The binder covers a mixed surface on an HTH merR-type domain-containing protein from Thermotogae: a largely polar helical face, neighbouring strands with exposed hydrophobic side chains, and a loop carrying arginines and a proline. Nothing here comes from the bench, as the structures and outcomes are all computed.

Target sequence: MQTGRPVSVQPTKTIPGSFPLQNGFVDISEVARKAGFHCPFMVSRRVWEDVITPDDTARMYGQTESARLWDLMESFRNEALKGRVDKMSFALIVMSGQRRPKLVLLKSHLKEQTDGRRGIVITLPDEN

Starting binder sequence: VSEEDEEELKRFFDYLLDWLKEAAKEINPDATIELVKVKPIGENSYYVFFRLTYKDDDGDTVVLFFPGRVRFRRRERRR

Here is the predicted structure of the unmutated complex.
Amino acid sequence: MQTGRPVSVQPTKTIPGSFPLQNGFVDISEVARKAGFHCPFMVSRRVWEDVITPDDTARMYGQTESARLWDLMESFRNEALKGRVDKMSFALIVMSGQRRPKLVLLKSHLKEQTDGRRGIVITLPDEN
Amino acid sequence: VSEEDEEELKRFFDYLLDWLKEAAKEINPDATIELVKVKPIGENSYYVFFRLTYKDDDGDTVVLFFPGRVRFRRRERRR
């Protein structure tokens, strides 16, 4: 465990703007790799649409998919320090663009990918 | 750092925490949320840790710790 690692205080480079939906999931492995996770990393369609994608108002207040993905990765990493990532619940603060935060519960799952590697899939709690 | 600045910062975190308490109730009516730690990470930037506690549908207690990054910008004073 790397303790004492500095928290990133800068926004990273803009993540590529295209996140294709594949079989009901969105591949965010590049973002995860930059956050220190070198495995396949996916979010469900519902997580992408309901949590990561800002609505028009939030976009007017500067919210972006890439910023929300970074917040997700930071929250996931912090909870993952407990040593378990399968069926792991974690919470995310989402700025709604009206200065009122939203608190969203998410769940991670450890799943075997088509290439035989174990990857991480993020869902809302009521998905499966 | 002046006493006025520290008081403004406390009011800001109190306001943020009050808002998150309302959000936690939407997840579960018996949920509680506490600010556990504040860590300065730059000028006017803070890493804050929250603890959310609630009972799940089976009656088991769930405790989640999660960070937030916040930026508190004071109004600049002019004369």

The binder's first helix lies along the target's Arg100, Pro101, Leu103 and Leu105. Its third strand runs from the target's Ser89, Phe90, Ala91 and Ile93 across the helical face between Asp71 and Lys82, with support from its second strand. Every edit is to the binder, and each candidate is compared with the template, the best design so far.

## Candidate 1

Changing leucine 20 to tyrosine, tyrosine 47 to histidine and arginine 69 to histidine reduces predicted binding. In the template, Leu20 rests on the target's Pro101, Tyr47 grazes its Glu74, and Arg69 forms salt bridges with its Asp71 and Glu74. Histidine is shorter than arginine and mostly neutral, while tyrosine may crowd the proline. The candidate has no reliable placement on the target, so these explanations are inferences from the old contacts.

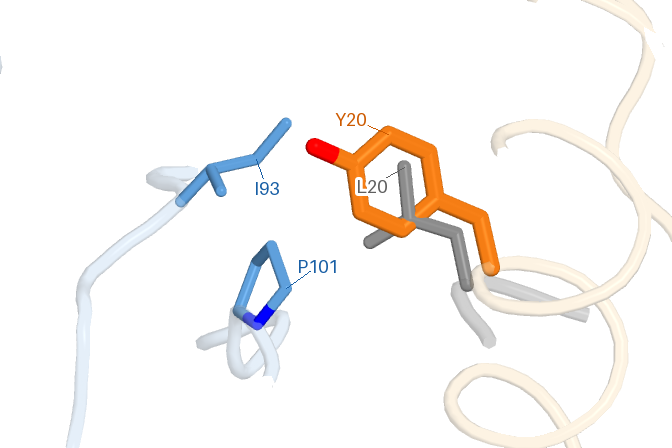
Leucine 20 to tyrosine beside the target's Ile93 and Pro101, with the old side chain gray, the new one orange and target residues blue. Throughout, dashed lines are the polar contacts of just the one model drawn; the text follows the consensus of the predictions, so the two can differ.

## Candidate 2

With isoleucine 41 to tryptophan and leucine 52 to tyrosine, the design comes out behind in the prediction. Ile41 has no lasting target contact, whereas Leu52 sits against the target's Leu103. A rigid ring may fit that spot poorly, but the binding arrangement becomes uncertain and either edit could be responsible.

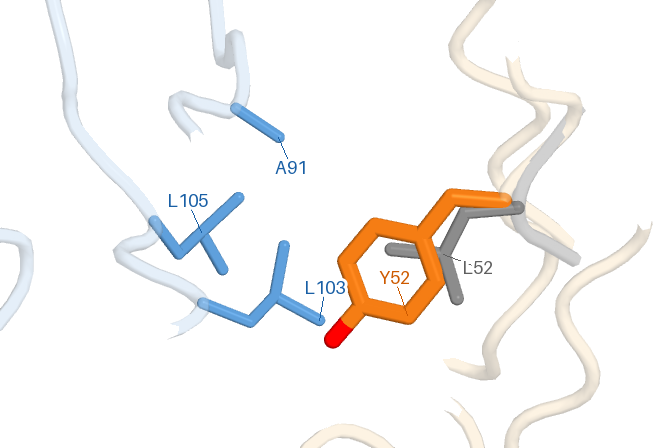
Leucine 52 to tyrosine near the target's Ala91, Leu103 and Leu105.

## Candidate 3

Isoleucine 41 to methionine, tyrosine 54 to tryptophan and leucine 64 to tryptophan together reduce predicted binding. Tyr54 covers the target's Leu105, and Leu64 nestles against its Glu79, Ser89 and Phe90. Enlarging both may hold the binder's sheet away from the surface, although no dependable complex emerges to show it.

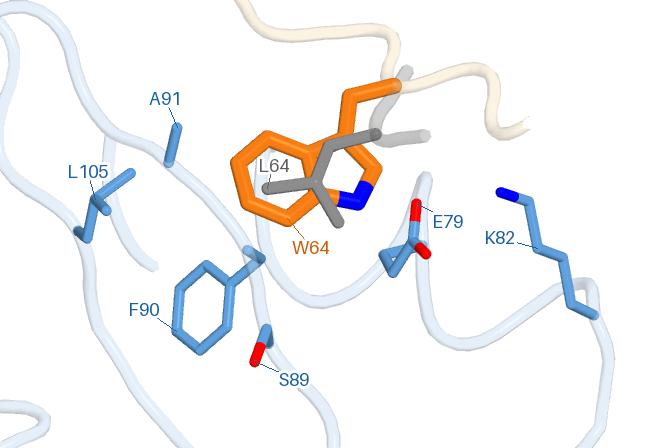
Leucine 64 to tryptophan among the target's Glu79, Lys82, Ser89, Phe90, Ala91 and Leu105.

## Candidate 4

The edits are isoleucine 33 to glycine and phenylalanine 66 to lysine, and the candidate falls behind in the prediction. Phe66 lies on a hydrophobic patch formed by the target's Ala91, Ile93 and Leu103, where a charge would be costly to bury. Ile33 only brushes that Leu103, but glycine could loosen the binder's first strand. The docking is left unresolved.

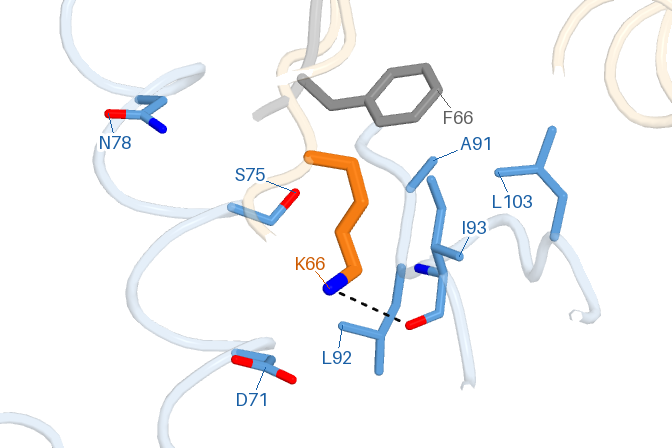
Phenylalanine 66 to lysine, with target residues including Ala91, Ile93 and Leu103.

## Candidate 5

Combining leucine 52 to arginine, leucine 64 to isoleucine and phenylalanine 65 to tryptophan reduces predicted binding sharply. The first edit puts a charge where leucine meets the target's Leu103. The others reshape the third strand, where Phe65 hydrogen-bonds through its backbone to the target's Asn78. Any of these could explain why the binder finds no settled position.

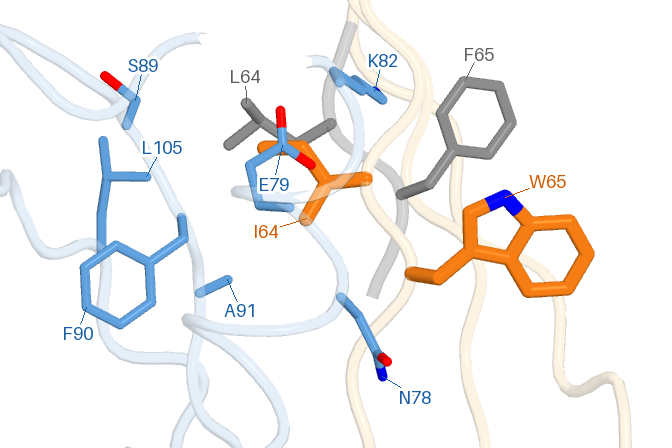
Leucine 64 to isoleucine and phenylalanine 65 to tryptophan near the target's Asn78, Glu79, Ser89 and Phe90.

## Candidate 6

For isoleucine 41 to valine with leucine 64 to valine, predicted binding is reduced. Each edit removes just one carbon, yet the placement becomes unreliable. Since Ile41 makes no steady target contact, the likelier cause is that Val64 falls short of the target's Glu79, Ser89 and Phe90.

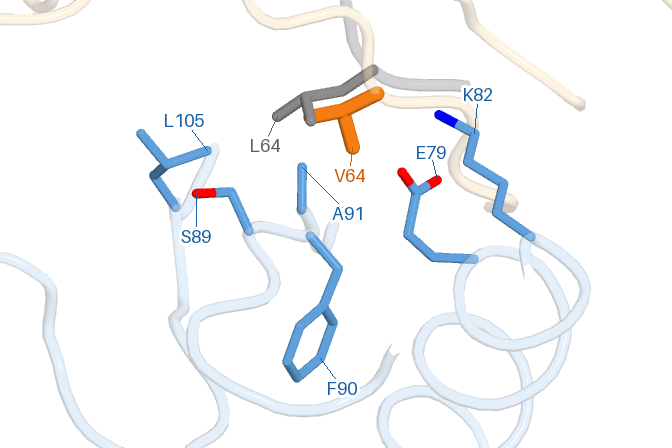
Leucine 64 to valine facing the target's Glu79, Ser89 and Phe90.

## Candidate 7

Phenylalanine 49 to leucine plus phenylalanine 66 to arginine leaves the design behind in the prediction. Phe49 has no consistent hold on the target, while Phe66 covers its Ala91, Ile93 and Leu103. As with lysine, no trustworthy complex results, which suggests that this patch prefers a nonpolar ring to a positive charge.

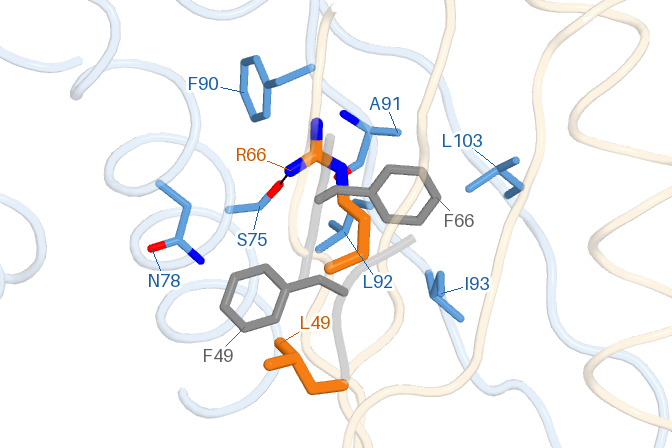
Phenylalanine 66 to arginine and phenylalanine 49 to leucine, with target residues including Asn78, Ala91, Ile93 and Leu103.

## Candidate 8

When leucine 52 to glutamate joins proline 67 to serine, predicted binding is greatly reduced. Glutamate brings a negative charge toward the target's Leu103. Pro67 rests on the target's Ser75 and restricts the binder's backbone, so serine may give up both fit and rigidity. Without a clear docked structure, the two effects cannot be separated.

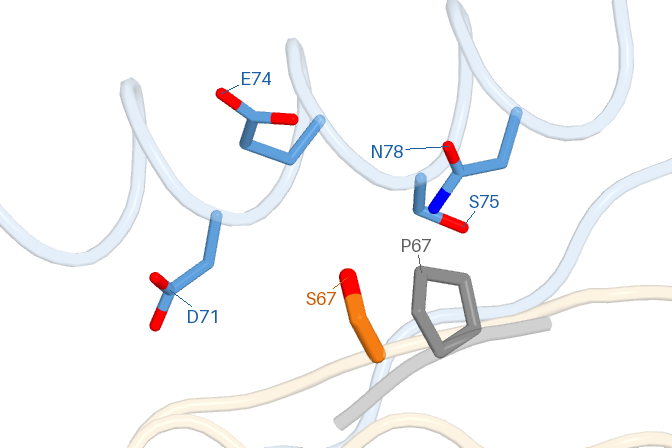
Proline 67 to serine beside the target's Asp71, Glu74, Ser75 and Asn78.

## Candidate 9

This candidate carries alanine 24 to proline and tyrosine 54 to tryptophan, and it comes out behind in the prediction. Ala24 scarcely reaches the target's Leu103, but proline interrupts helical hydrogen bonding and could distort the binder's first helix. Tryptophan may also sit less well than tyrosine on the target's Leu105. The new contacts cannot be established.

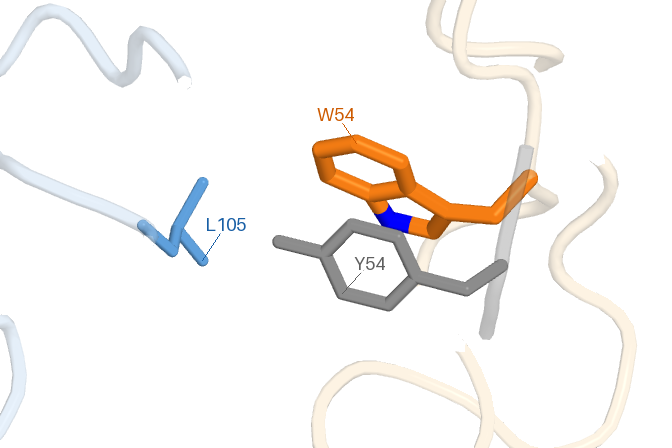
Tyrosine 54 to tryptophan next to the target's Leu105.

## Candidate 10

Predicted binding with leucine 64 to tryptophan and phenylalanine 65 to leucine is reduced. Residue 65 bonds to the target's Asn78 through its backbone, which leucine could in principle still do. Suspicion therefore leans toward Trp64 fitting poorly against the target's Glu79, Ser89 and Phe90, though the complex is too uncertain to check.

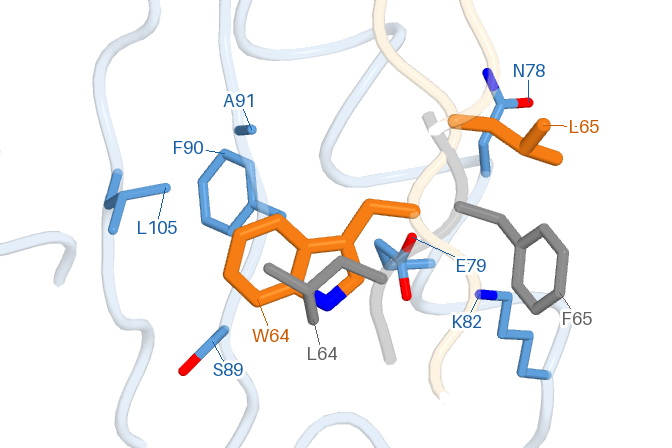
Leucine 64 to tryptophan and phenylalanine 65 to leucine near the target's Asn78, Glu79, Ser89 and Phe90.

## Candidate 11

Leucine 16 to tryptophan, tyrosine 54 to isoleucine and proline 67 to glutamate put the candidate behind in the prediction. The original side chains meet the target's Pro101, Leu105 and Ser75, respectively. Isoleucine lacks tyrosine's broad face, and Glu67 could be repelled by the target's nearby Glu74. No convincing placement survives the combination.

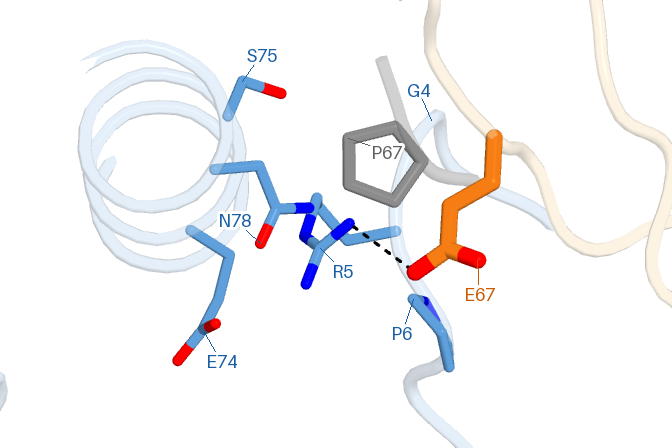
Proline 67 to glutamate, with target residues including Glu74, Ser75 and Asn78.

## Candidate 12

After alanine 24 to glycine, tyrosine 47 to tryptophan and leucine 64 to tyrosine, the design is far behind in the prediction. Ala24 and Tyr47 have only glancing contact with the target, but glycine tends to weaken a helix. Tyr64 also replaces the leucine fitted against the target's Ser89 and Phe90. The docking is again uncertain, leaving the cause open.

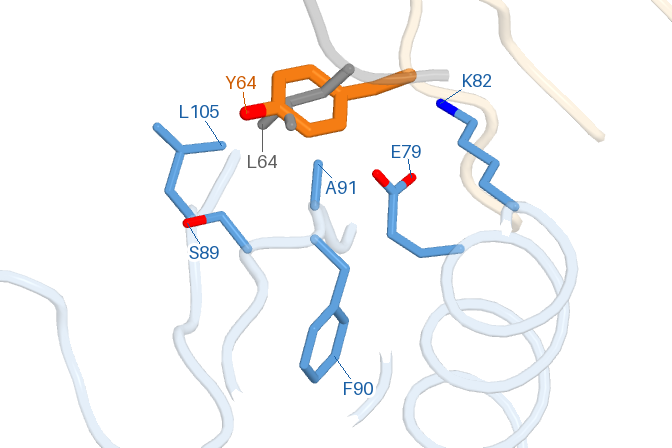
Leucine 64 to tyrosine beside the target's Glu79, Ser89 and Phe90.

## Candidate 13

With tryptophan 19 to glutamate and phenylalanine 49 to threonine, predicted binding is essentially unchanged. Glu19 lies against the target's Arg100 and Pro101, as Trp19 does, and adds a salt bridge to that arginine. The charge pairing plausibly offsets the lost ring. Neither residue at binder position 49 makes steady target contact. The starting design remains the template.

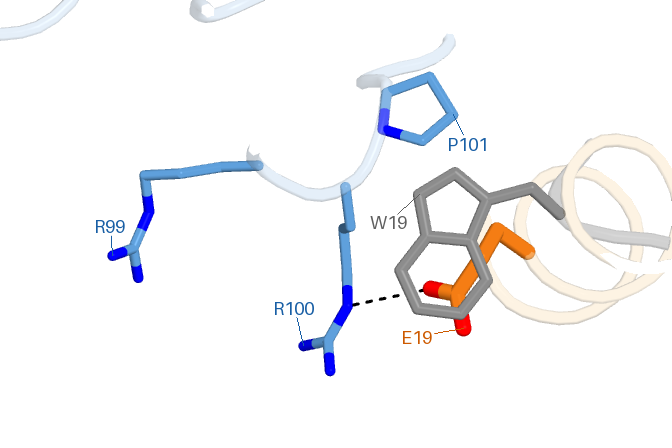
Tryptophan 19 to glutamate by the target's Arg99, Arg100 and Pro101.

## Candidate 14

Pairing leucine 64 to arginine with arginine 69 to leucine reduces predicted binding by a wide margin. Leu69 cannot form salt bridges with the target's Asp71 and Glu74. Arg64 might pair with the target's Glu79, but it also brings a charge close to its Phe90 and Lys82. No reliable arrangement appears.

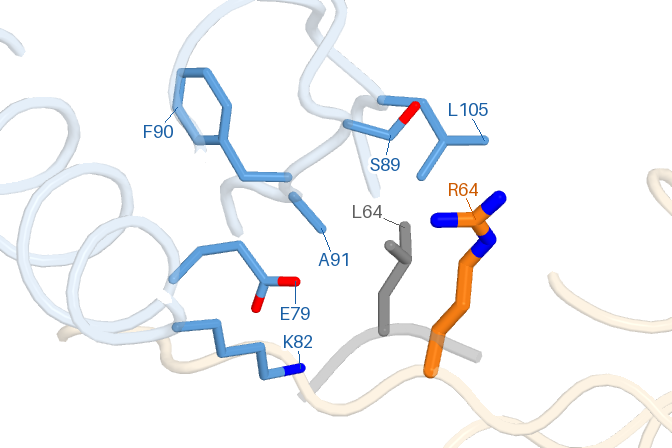
Leucine 64 to arginine among the target's Glu79, Lys82, Ser89 and Phe90.

## Candidate 15

With tyrosine 15 to glutamate, leucine 16 to phenylalanine and aspartate 30 to threonine, the candidate comes out ahead in the prediction. Phe16 keeps leucine's contact with the target's Pro101 and extends to its Met95, a good partner for an aromatic ring. The binder's Trp19 also gains contact with the target's Arg99. Positions 15 and 30 have no steady target contact before or after, so Phe16 is the likeliest contributor, though it is not tested alone. All three edits enter the template.

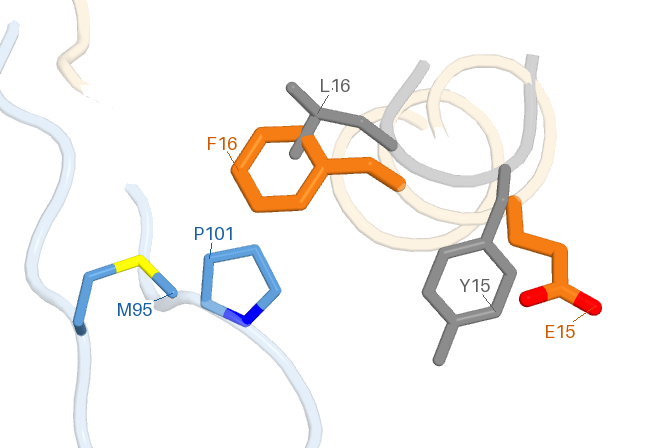
Leucine 16 to phenylalanine and tyrosine 15 to glutamate, with the target's Met95 and Pro101.

## Candidate 16

Leucine 20 to asparagine, phenylalanine 49 to methionine and leucine 64 to methionine leave predicted binding much reduced. In this template, Leu20 meets the target's Ile93 and Pro101, Leu64 meets its Ser89 and Phe90, and Phe49 just skims its Asn78. Polar asparagine seems ill suited to the first pair, and methionine may not reproduce leucine's branched fit at the second. The binder's position is no longer well defined.

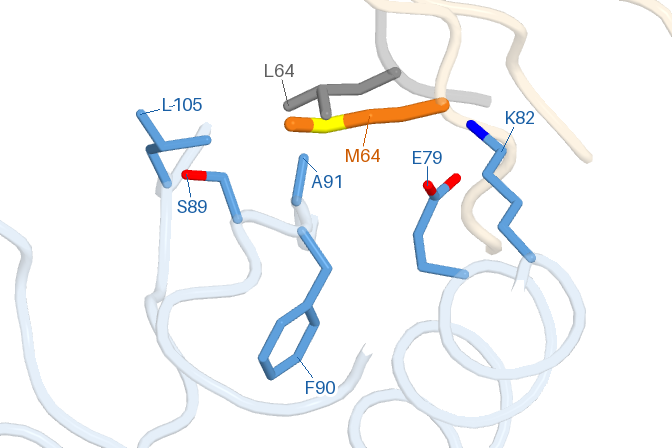
Leucine 64 to methionine near the target's Ser89 and Phe90.

## Candidate 17

Phenylalanine 16 to tryptophan with tyrosine 47 to phenylalanine comes out behind in the prediction. Trp16 still reaches the target's Met95 and Pro101, but the binder's Trp19 loses contact with the target's Arg99. Phe47 also gives up tyrosine's faint touch on the target's Glu74. The larger ring may disturb its neighbour, although these modest shifts do not settle which edit matters.

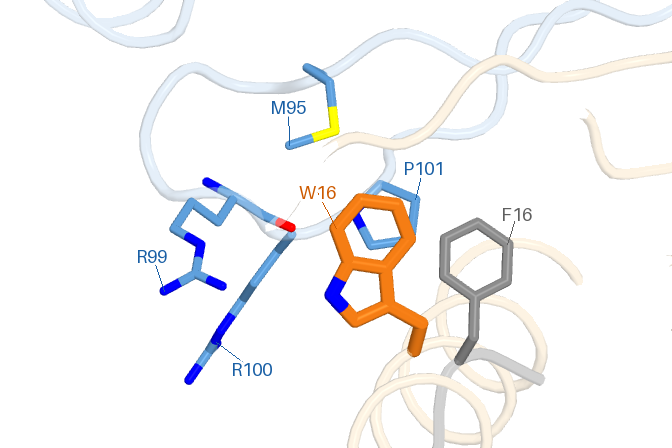
Phenylalanine 16 to tryptophan beside the target's Met95, Arg99, Arg100 and Pro101.

## Candidate 18

Under alanine 23 to glutamine and glutamate 76 to serine, predicted binding is greatly improved. Ala23 hardly reaches the target's Pro101 and Leu103, whereas Gln23 lies against Leu103 and hydrogen-bonds to its backbone. Glutamine has the length and the amide to satisfy an exposed strand edge. Binder position 76 has no steady target contact either way, which points to Gln23 without isolating it.

The surrounding interface shifts too. The binder's Glu15 gains a salt bridge to the target's Arg99, Trp19 bonds to the backbone of the target's Pro101, and Phe66 reaches the target's Leu92. In exchange, Trp19 leaves the target's Arg99 and Leu52 leaves its Leu103. Both edits join the template.

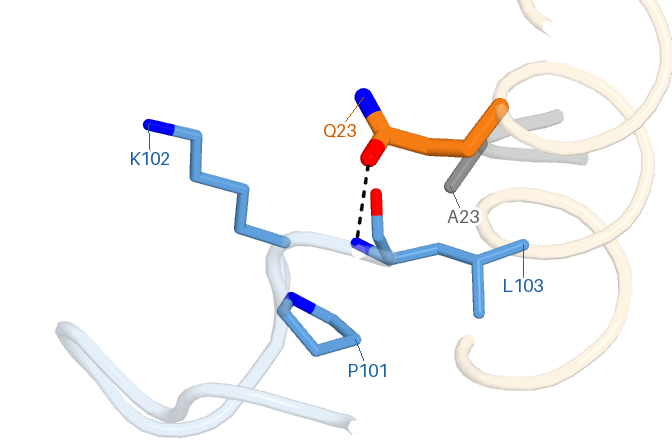
Alanine 23 to glutamine alongside the target's Pro101, Lys102 and Leu103.

## Candidate 19

Leucine 52 to valine, tyrosine 54 to phenylalanine and leucine 64 to alanine set the design far behind in the prediction. Leu52 now only grazes the target's Ala91, and phenylalanine keeps the ring that meets its Leu105. Ala64, however, removes most of the side chain lying against the target's Glu79, Ser89 and Phe90. That is the likeliest loss, but no dependable complex is available to confirm it.

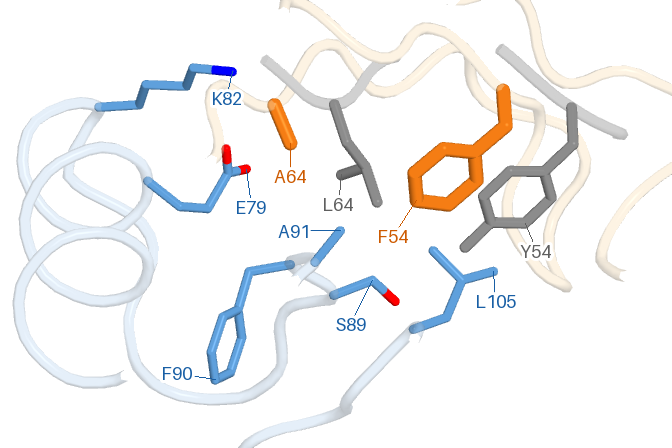
Leucine 64 to alanine and tyrosine 54 to phenylalanine, with target residues including Glu79, Ser89, Phe90 and Leu105.

## The resulting design

Candidate 18 is the best overall, with a confidently modelled interface and predicted binding far above the start. It carries tyrosine 15 to glutamate, leucine 16 to phenylalanine, alanine 23 to glutamine, aspartate 30 to threonine and glutamate 76 to serine.

Final binder sequence: VSEEDEEELKRFFDEFLDWLKEQAKEINPTATIELVKVKPIGENSYYVFFRLTYKDDDGDTVVLFFPGRVRFRRRSRRR

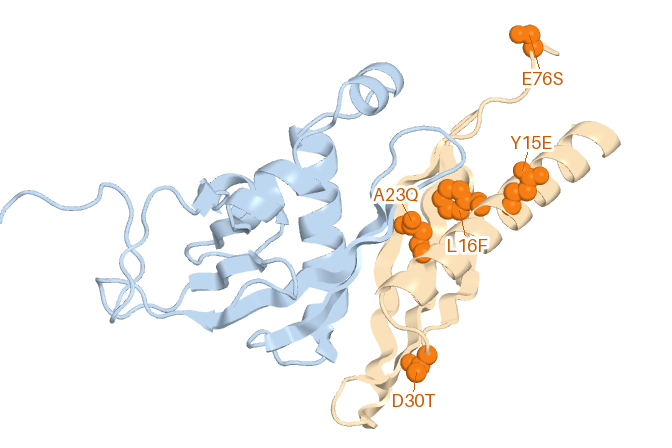
The final complex, with the target pale blue, the binder pale orange and side chains that differ from the start as orange spheres.

Along the binder's first helix, the predictions favor Phe16 against the target's Met95 and Pro101, Leu20 against its Ile93 and Pro101, and Gln23 bonded to its Leu103 backbone. The target's loop arginines offer partners for acidic side chains: Glu15 pairs with Arg99, and glutamate can stand in for Trp19 beside Arg100, at least in the starting design. The binder's Phe12 and the backbone of its Arg73 also engage this loop, while Ile27 and Ile33 cover the target's Leu103.

In the binder's sheet, the predictions favor keeping Leu64 against the target's Glu79, Ser89 and Phe90, and Phe66 on the patch around its Ile93. They also favor retaining Tyr54 on the target's Leu105, Pro67 on its Ser75 and Arg69 opposite its Glu74, along with the backbone bonds from Val63 and Phe65 to its Lys82 and Asn78. Every candidate that replaces Leu64 falls behind, whether the substitute is larger, smaller or similar, although each carries other edits. With the same caveat, the predictions argue against replacing the binder's Leu52, adding charge at 66, putting polar groups at 20, or placing proline or glycine at 24 in the helix.